The target is a MOSC domain-containing protein from Wenzhouxiangella sp.

Target sequence: MLKYVSLLETRAGGGSRQTGARLKDDGTILIEGHDLGPGVDVFLGAGMTEYEWALSIKPPGVRALKMALACDDDVLAALGQRFSGDASADLQPFLDSNDVPYEFWSRLGE

Starting minibinder sequence: QNFVMKAGGVTIDLEEYRRMTDPEELIRAYREKARELREKGLDSPEVMEALMHYFFQWVLRILQ

Structure prediction before any mutation:
């Protein structure tokens, strides 16, 4: 069973994007993203070039996620198969649409 | 399946935005939706953070 999967890792437009999912010892899935570059500034303005964010899915939410994915076993492998690359932008909408509970937070930087 | 945003008791249909390929069009759509939410009093910090995050992911997918 995977303990980490990379969902997105790109370098384009003078910047980079990195998204990964990890399975913690307590059964929580932590999905973390880190976006750098001029695209951040284009959208947010004010000289911001860094955006960090995370989703935390606790064990009850992981059970709901597995049901939504029709996944019996390796949930991170299932996430990697379905939500890698351009499809990684659909992961959080998928959680919302299937009522998978999670916590979200984000941070901007220069 | 139509994807939605759910945050702070607000549900927004995302299909129109997910299909956009012009970053300027997406940014305009974000600003219009943000204004709409503020006018309706549905602009809690949780809702506005989620809205920004979703549009940001789509804009960056195009730009980076």
């Amino acid at each position: 069973m995977l303990k980490y999967v990379s969902l997105l890792e790109t370098r384009a437009g003078g910047g980079s994007r990195q998204t990964g999912a990890r399975l913690k010892d307590d059964g929580t899935i932590l999905i973390e993203g880190h976006d750098l570059g001029p695209g951040v500034d284009v959208f947010l303005g004010a000289g911001m070039t860094e955006y960090e964010w995370a989703l935390s899915i606790k064990p009850p939410g992981v059970r709901a996620l597995k049901m939504a994915l029709a996944c019996d076993d390796d949930v991170l492998a299932a996430l990697g198969q379905r939500f890698s690359g351009d499809a990684s932008a659909d992961l959080q909408p998928f959680l919302d649409s299937n009522d998978v509970p999670y916590e979200f937070w984000s941070r901007l930087g220069e | 399946q139509n994807f939605v945003m759910k945050a702070g008791g607000v549900t927004i249909d995302l299909e129109e935005y997910r299909r956009m390929t012009d970053p300027e069009e997406l940014i305009r759509a974000y600003r219009e939706k943000a204004r709409e939410l503020r006018e309706k009093g549905l602009d809690s910090p949780e809702v506005m953070e989620a809205l920004m995050h979703y549009f940001f992911q789509w804009v960056l997918r195009i730009l980076q």

All structures and binding effects here are computed estimates that only experiments could confirm.

With K6H+Q57Y, predicted affinity falls sharply from that of the starting design. In the binder's strand, Lys6 had met target Asp96 and formed a salt bridge with Asp99, while Gln57, in its third helix, had hydrogen-bonded to target Arg17 and rested against Trp53. The mutant cannot be placed reliably on the target, so its new contacts are unknown and neither substitution can be singled out.

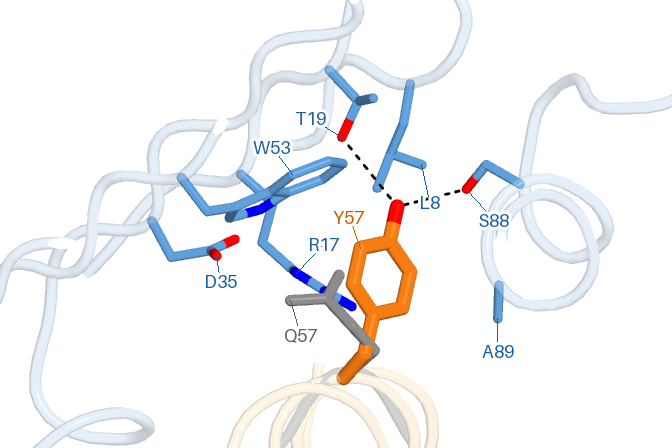
Q57Y near target Arg17, Asp35 and Trp53, with the old side chain in gray, the new one in orange and target residues in blue. Only one of the repeated predictions is pictured each time, with dashes for its possible hydrogen bonds; the text goes by what most predictions agree on, which may be fewer bonds.

V4I weakens the modelled interaction. The binder's Val4 lies against target Ser97 and holds it through a backbone hydrogen bond, whereas isoleucine only grazes Pro93, Asp96 and Ser97. Binder Asn2 picks up a backbone bond to Ser97, but Phe3 leaves target Phe94. The longer branched side chain may shift how the strand sits.

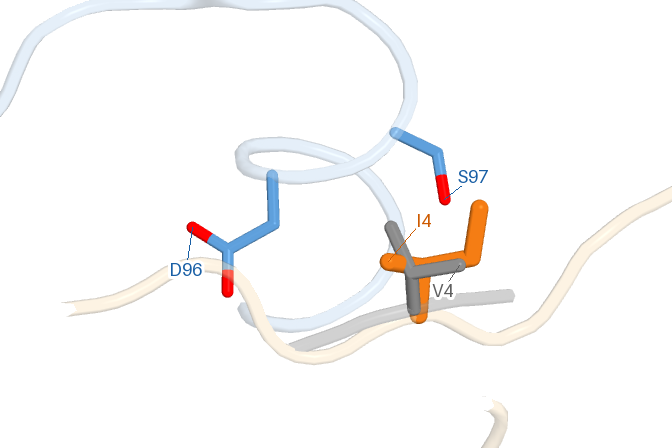
V4I beside target Asp96 and Ser97.

Predicted affinity rises with F3Y, and this mutant becomes the current lead. Tyrosine in the binder's strand covers the same target residues as phenylalanine did: Asp90, Pro93 and Phe94. Elsewhere, binder Gln57 gains a hydrogen bond to target Asp35. A hydroxyl plausibly suits the edge of a patch containing an aspartate, though the local contacts do not explain the gain.

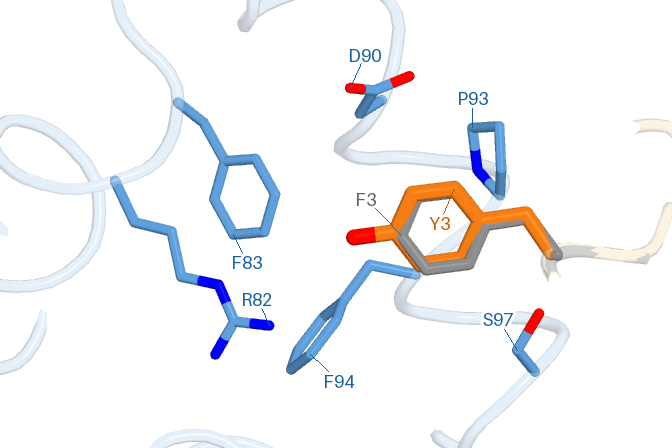
F3Y among target Asp90, Pro93 and Phe94.

Q57F makes the modelled interaction much weaker than in the current lead. Phenylalanine in the binder's third helix still touches target Trp53 and reaches Ser88 and Ala89, but it cannot make glutamine's hydrogen bonds to Arg17 and Asp35. Binder Arg61 also loses target Asp86. Putting a bulky ring beside charged groups that had a polar partner probably costs more than the extra packing returns.

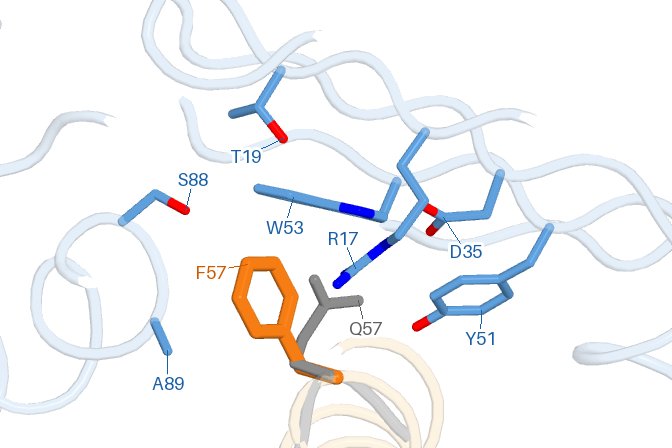
Q57F with target Arg17, Asp35, Trp53, Ser88 and Ala89.

For R61W, predicted affinity drops steeply. Near the end of the binder's third helix, Arg61 lies against target Asp86. Tryptophan keeps that contact and adds Leu8 and Gly85, yet binder Gln57 pulls away from target Trp53 and Gln64 loses its bond to the backbone of target Leu36. The indole may displace the helix end, and it also removes a positive charge next to an acid.

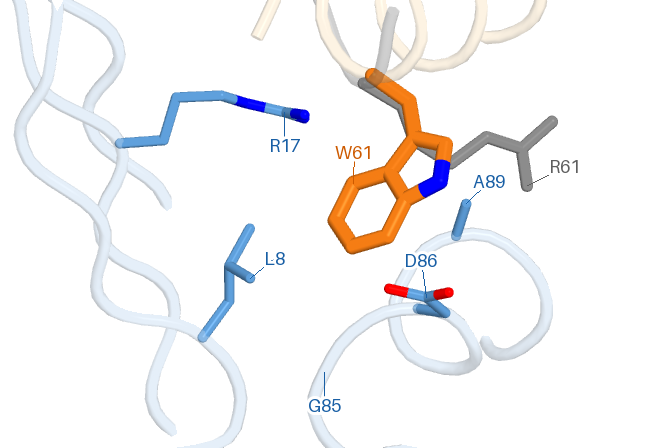
R61W near target Leu8, Gly85 and Asp86.

V4Y leaves predicted affinity essentially unchanged, and the current lead keeps its valine. The binder's Tyr4 gives up packing against target Ser97 but preserves the backbone hydrogen bond. Since isoleucine lost that bond and fared worse, the main chain seems to matter more here than side-chain size.

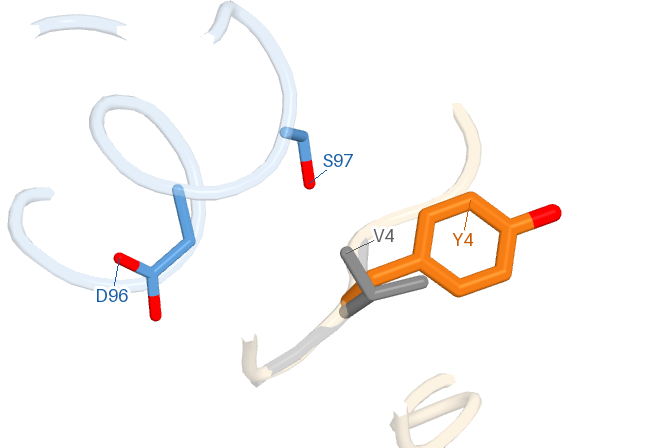
V4Y next to target Asp96 and Ser97.

The modelled interaction gets far weaker with Y30D+F55Q. The binder's Tyr30, in the second helix, and Phe55, in the third, both press on target Phe43. Aspartate and glutamine still reach it, but they offer its ring small polar groups in place of aromatic faces. Binder Gln57 also loses its bond to target Asp35. A poorer hydrophobic pocket is the likely cause, though each substitution's share is unknown.

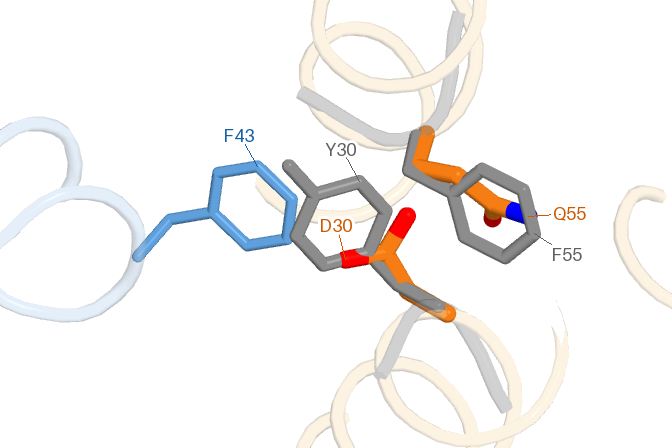
Y30D+F55Q around target Phe43.

I27W+Y30I also brings a large fall in predicted affinity. Both original residues sit in the binder's second helix and contact target Phe43, and the mutant has no dependable bound arrangement to compare them with. Both replacements are hydrophobic, which suggests that shape matters too, whether for receiving Phe43 or for holding the binder's helices together.

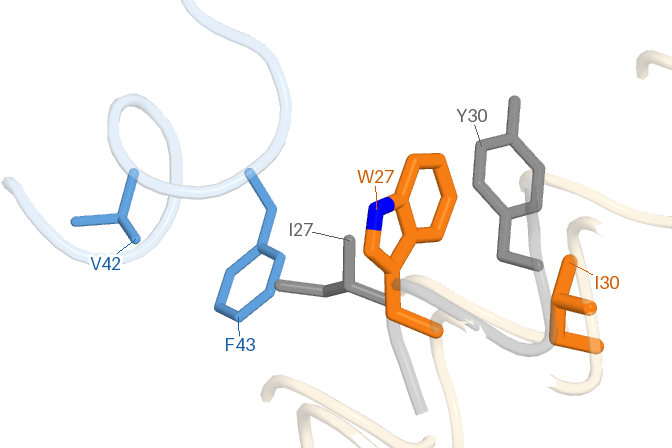
I27W+Y30I by target Val42 and Phe43.

With K6E+L63E, the modelled interaction weakens greatly. The binder's Glu6 retains the backbone bond and packing at target Asp96, but it sets a negative charge near Asp99, where lysine made a salt bridge. At the end of the third helix, binder Glu63 has no lasting contact, whereas leucine covered target Val42. Charge repulsion and lost nonpolar packing could both contribute.

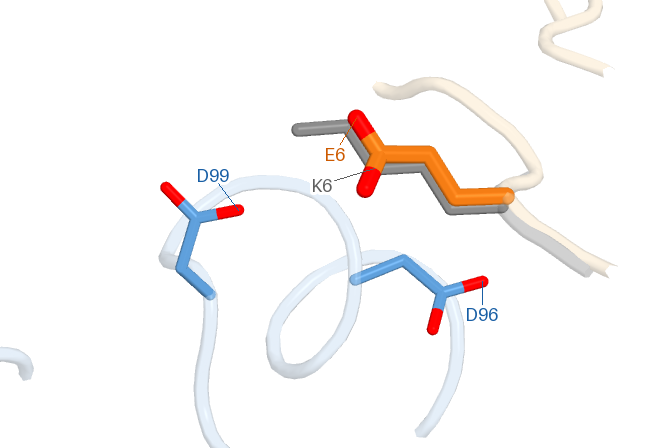
K6E facing target Asp96 and Asp99.

Predicted affinity is much lower for K6N+I27E as well. The binder's Asn6 stays on target Asp96 and adds a hydrogen bond to its backbone, but the salt bridge to Asp99 is gone. Binder Glu27 merely brushes target Val42 and Phe43, where isoleucine fitted against Phe43, and Gln64 lets go of the target backbone at Leu36 and Gly39. Losing lysine and bringing a charge to a hydrophobic patch are both plausible costs.

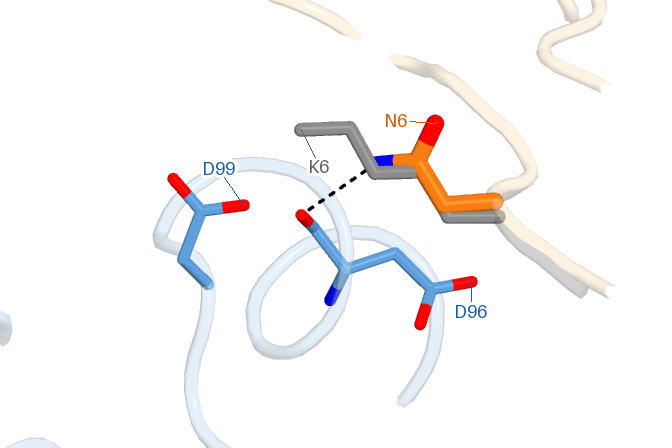
K6N alongside target Asp96 and Asp99.

Under Y3I+F56Y, predicted affinity falls. In the binder's strand, isoleucine keeps only target Pro93 from the patch that tyrosine covered. In the third helix, Tyr56 retains phenylalanine's contacts with target Val40, Phe43 and Tyr51 but loses Leu44. It hydrogen-bonds to target Asp35 while binder Gln57 stops doing so, so the new bond looks like an exchange with little net benefit. This mutant alone cannot separate the two effects.

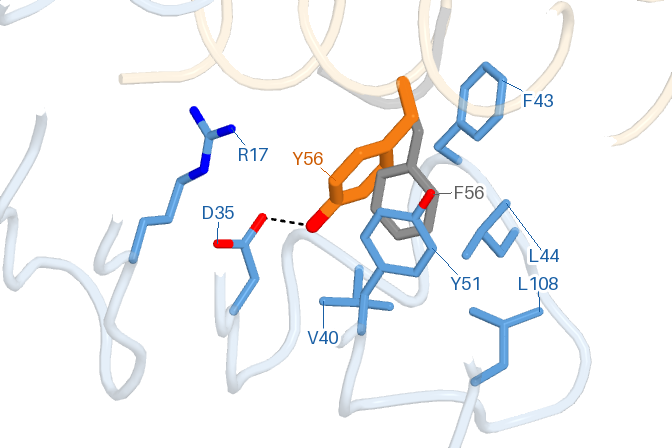
F56Y amid target Asp35, Val40, Phe43, Leu44 and Tyr51.

L14N makes no appreciable difference to the modelled interaction and is not carried forward. Leu14, in the binder's first helix, rests on target Pro93, which asparagine scarcely reaches. That contact appears dispensable, perhaps because binder Tyr3 and Tyr54 also cover the proline.

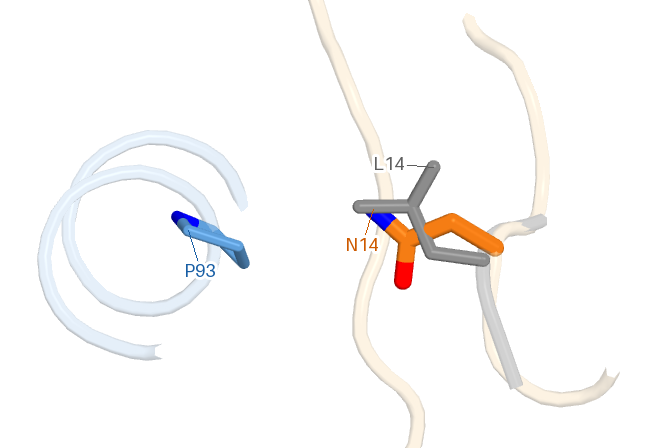
L14N near target Pro93.

Predicted affinity holds about level with L14A+V59M, so the current lead stands. The binder's Ala14 has no persistent contact with the target, again suggesting that leucine's contact with Pro93 adds little. In the third helix, Met59 lies against target Phe43 just as valine did. This part of the pocket seems to accept a longer nonpolar chain, although binder Leu63 slips off target Val42.

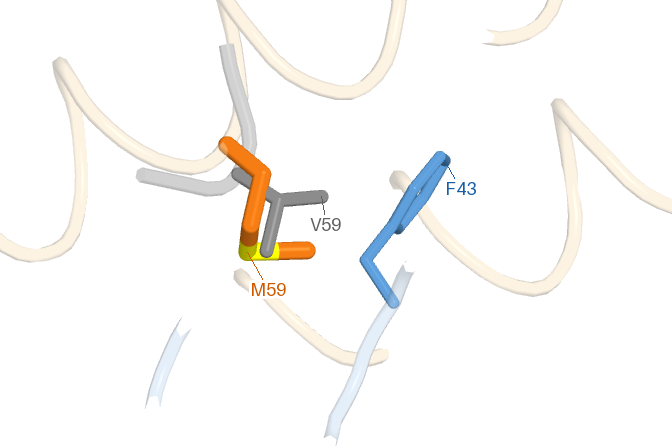
V59M against target Phe43.

M52Q+F56L makes the modelled interaction much stronger, and the mutant takes over as the current lead, with F3Y retained. Both positions are in the binder's third helix. Methionine touched target Phe43, Leu44 and Tyr51, of which Gln52 keeps only Leu44. Leu56 holds Phe43, Leu44 and Tyr51 but gives up phenylalanine's contact with Val40.

Along the binder's strand, Tyr3 now hydrogen-bonds to target Asp90 while leaving Phe94, Asn2 makes a backbone bond to target Ser97, and Val4 reaches target Asp96. The substituted residues themselves touch less of the target, so the gain may come from the whole binder seating better once this spot is less crowded. Neither substitution can be credited separately.

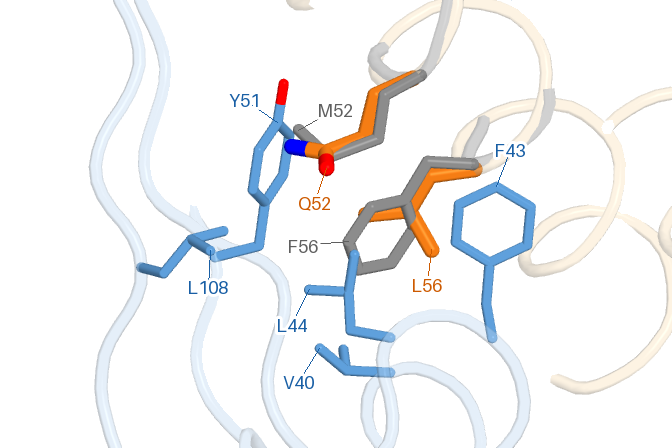
M52Q+F56L with target Val40, Phe43, Leu44 and Tyr51.

Against this new lead, N2K+Y54F barely moves predicted affinity and is not kept. Near the binder's N-terminus, Lys2 only skims target Ser97, losing asparagine's backbone bond. In the third helix, Phe54 still sits on target Gln92 and Pro93 but lacks tyrosine's hydrogen bonds to the Gln92 backbone and to Asp96. Binder Tyr3 trades its bond to target Asp90 for contact with Phe94. These hydrogen bonds may add little, as polar groups can bond to water instead.

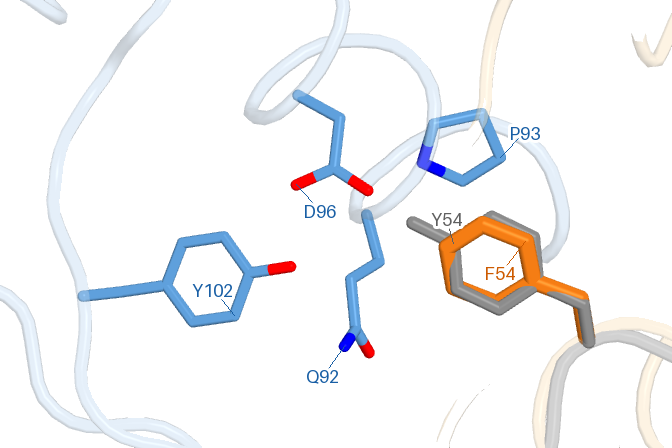
Y54F beside target Gln92, Pro93 and Asp96.

A50S+Y54F likewise leaves the modelled interaction about as strong as before, and the current lead is unchanged. In the binder's third helix, Ala50 had no stable target contact, and serine only just reaches target Phe104. Phe54 again keeps its packing on target Gln92 and Pro93 without the hydrogen bonds. Seeing this with two different partners suggests that the hydroxyl is optional.

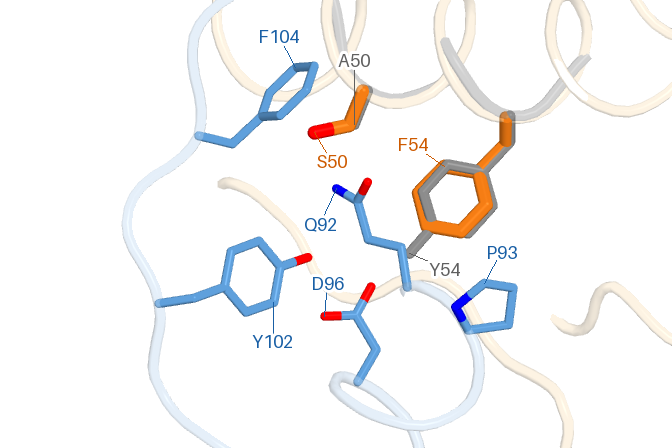
A50S+Y54F near target Gln92, Pro93, Asp96 and Phe104.

With Y3I alone, predicted affinity falls. The binder's Tyr3 both packs against and hydrogen-bonds to target Asp90, and it also covers Pro93, while isoleucine keeps only the proline. A broad ring seems to span this patch better than a short branched chain. Y3I could therefore account for some or all of the decline seen with Y3I+F56Y, leaving the effect of F56Y uncertain.

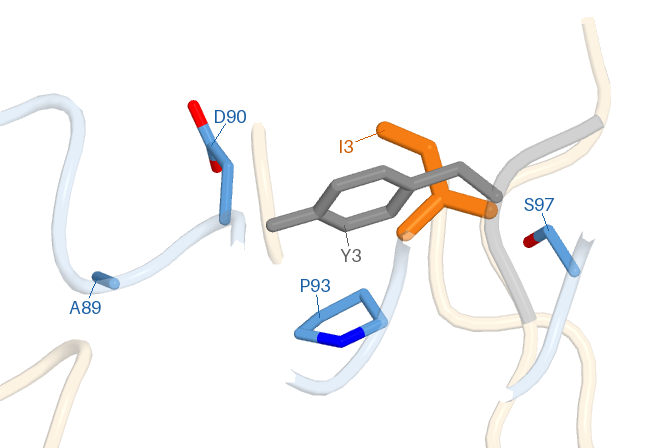
Y3I by target Asp90 and Pro93.

The best design overall carries F3Y+M52Q+F56L. Its predicted affinity is far above that of the starting design, and its interface is modelled with confidence.

Final sequence: QNYVMKAGGVTIDLEEYRRMTDPEELIRAYREKARELREKGLDSPEVMEALQHYFLQWVLRILQ

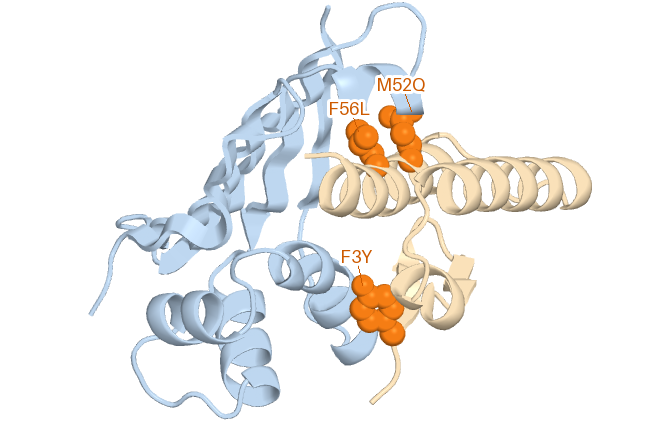
The final complex, with the target in pale blue, the binder in pale orange and the side chains changed by F3Y+M52Q+F56L as orange spheres.

For this target, the predictions favor a well-fitted hydrophobic pocket around its Phe43, built from binder Ile27, Tyr30, Phe55, Leu56 and Val59, with Leu63 on target Val42. Binder Gln52 and Leu56 are preferred as a pair over methionine and phenylalanine. Mutants that put acids or other polar groups at binder positions 27, 30, 55 or 63, or reshape 27 and 30, all lose much predicted affinity, though each carries two substitutions.

Along the target's helix around Pro93, the predictions favor an aromatic residue at binder position 3, with tyrosine the best tried, and a backbone bond from position 4 to target Ser97, which valine and tyrosine preserve but isoleucine does not. Lysine at binder position 6 complements target Asp99, although it was never replaced on its own. The binder's third helix does best with polar Gln57 between target Arg17 and Asp35 and with Arg61 beside target Asp86, and large aromatics are best avoided at both. Binder Glu49 and His53 contact the target's strands around Tyr51 and Phe104 but remain untested. Binder positions 2, 14 and 50, the choice of nonpolar chain at 59 and the hydroxyl of Tyr54 appear to offer the most freedom.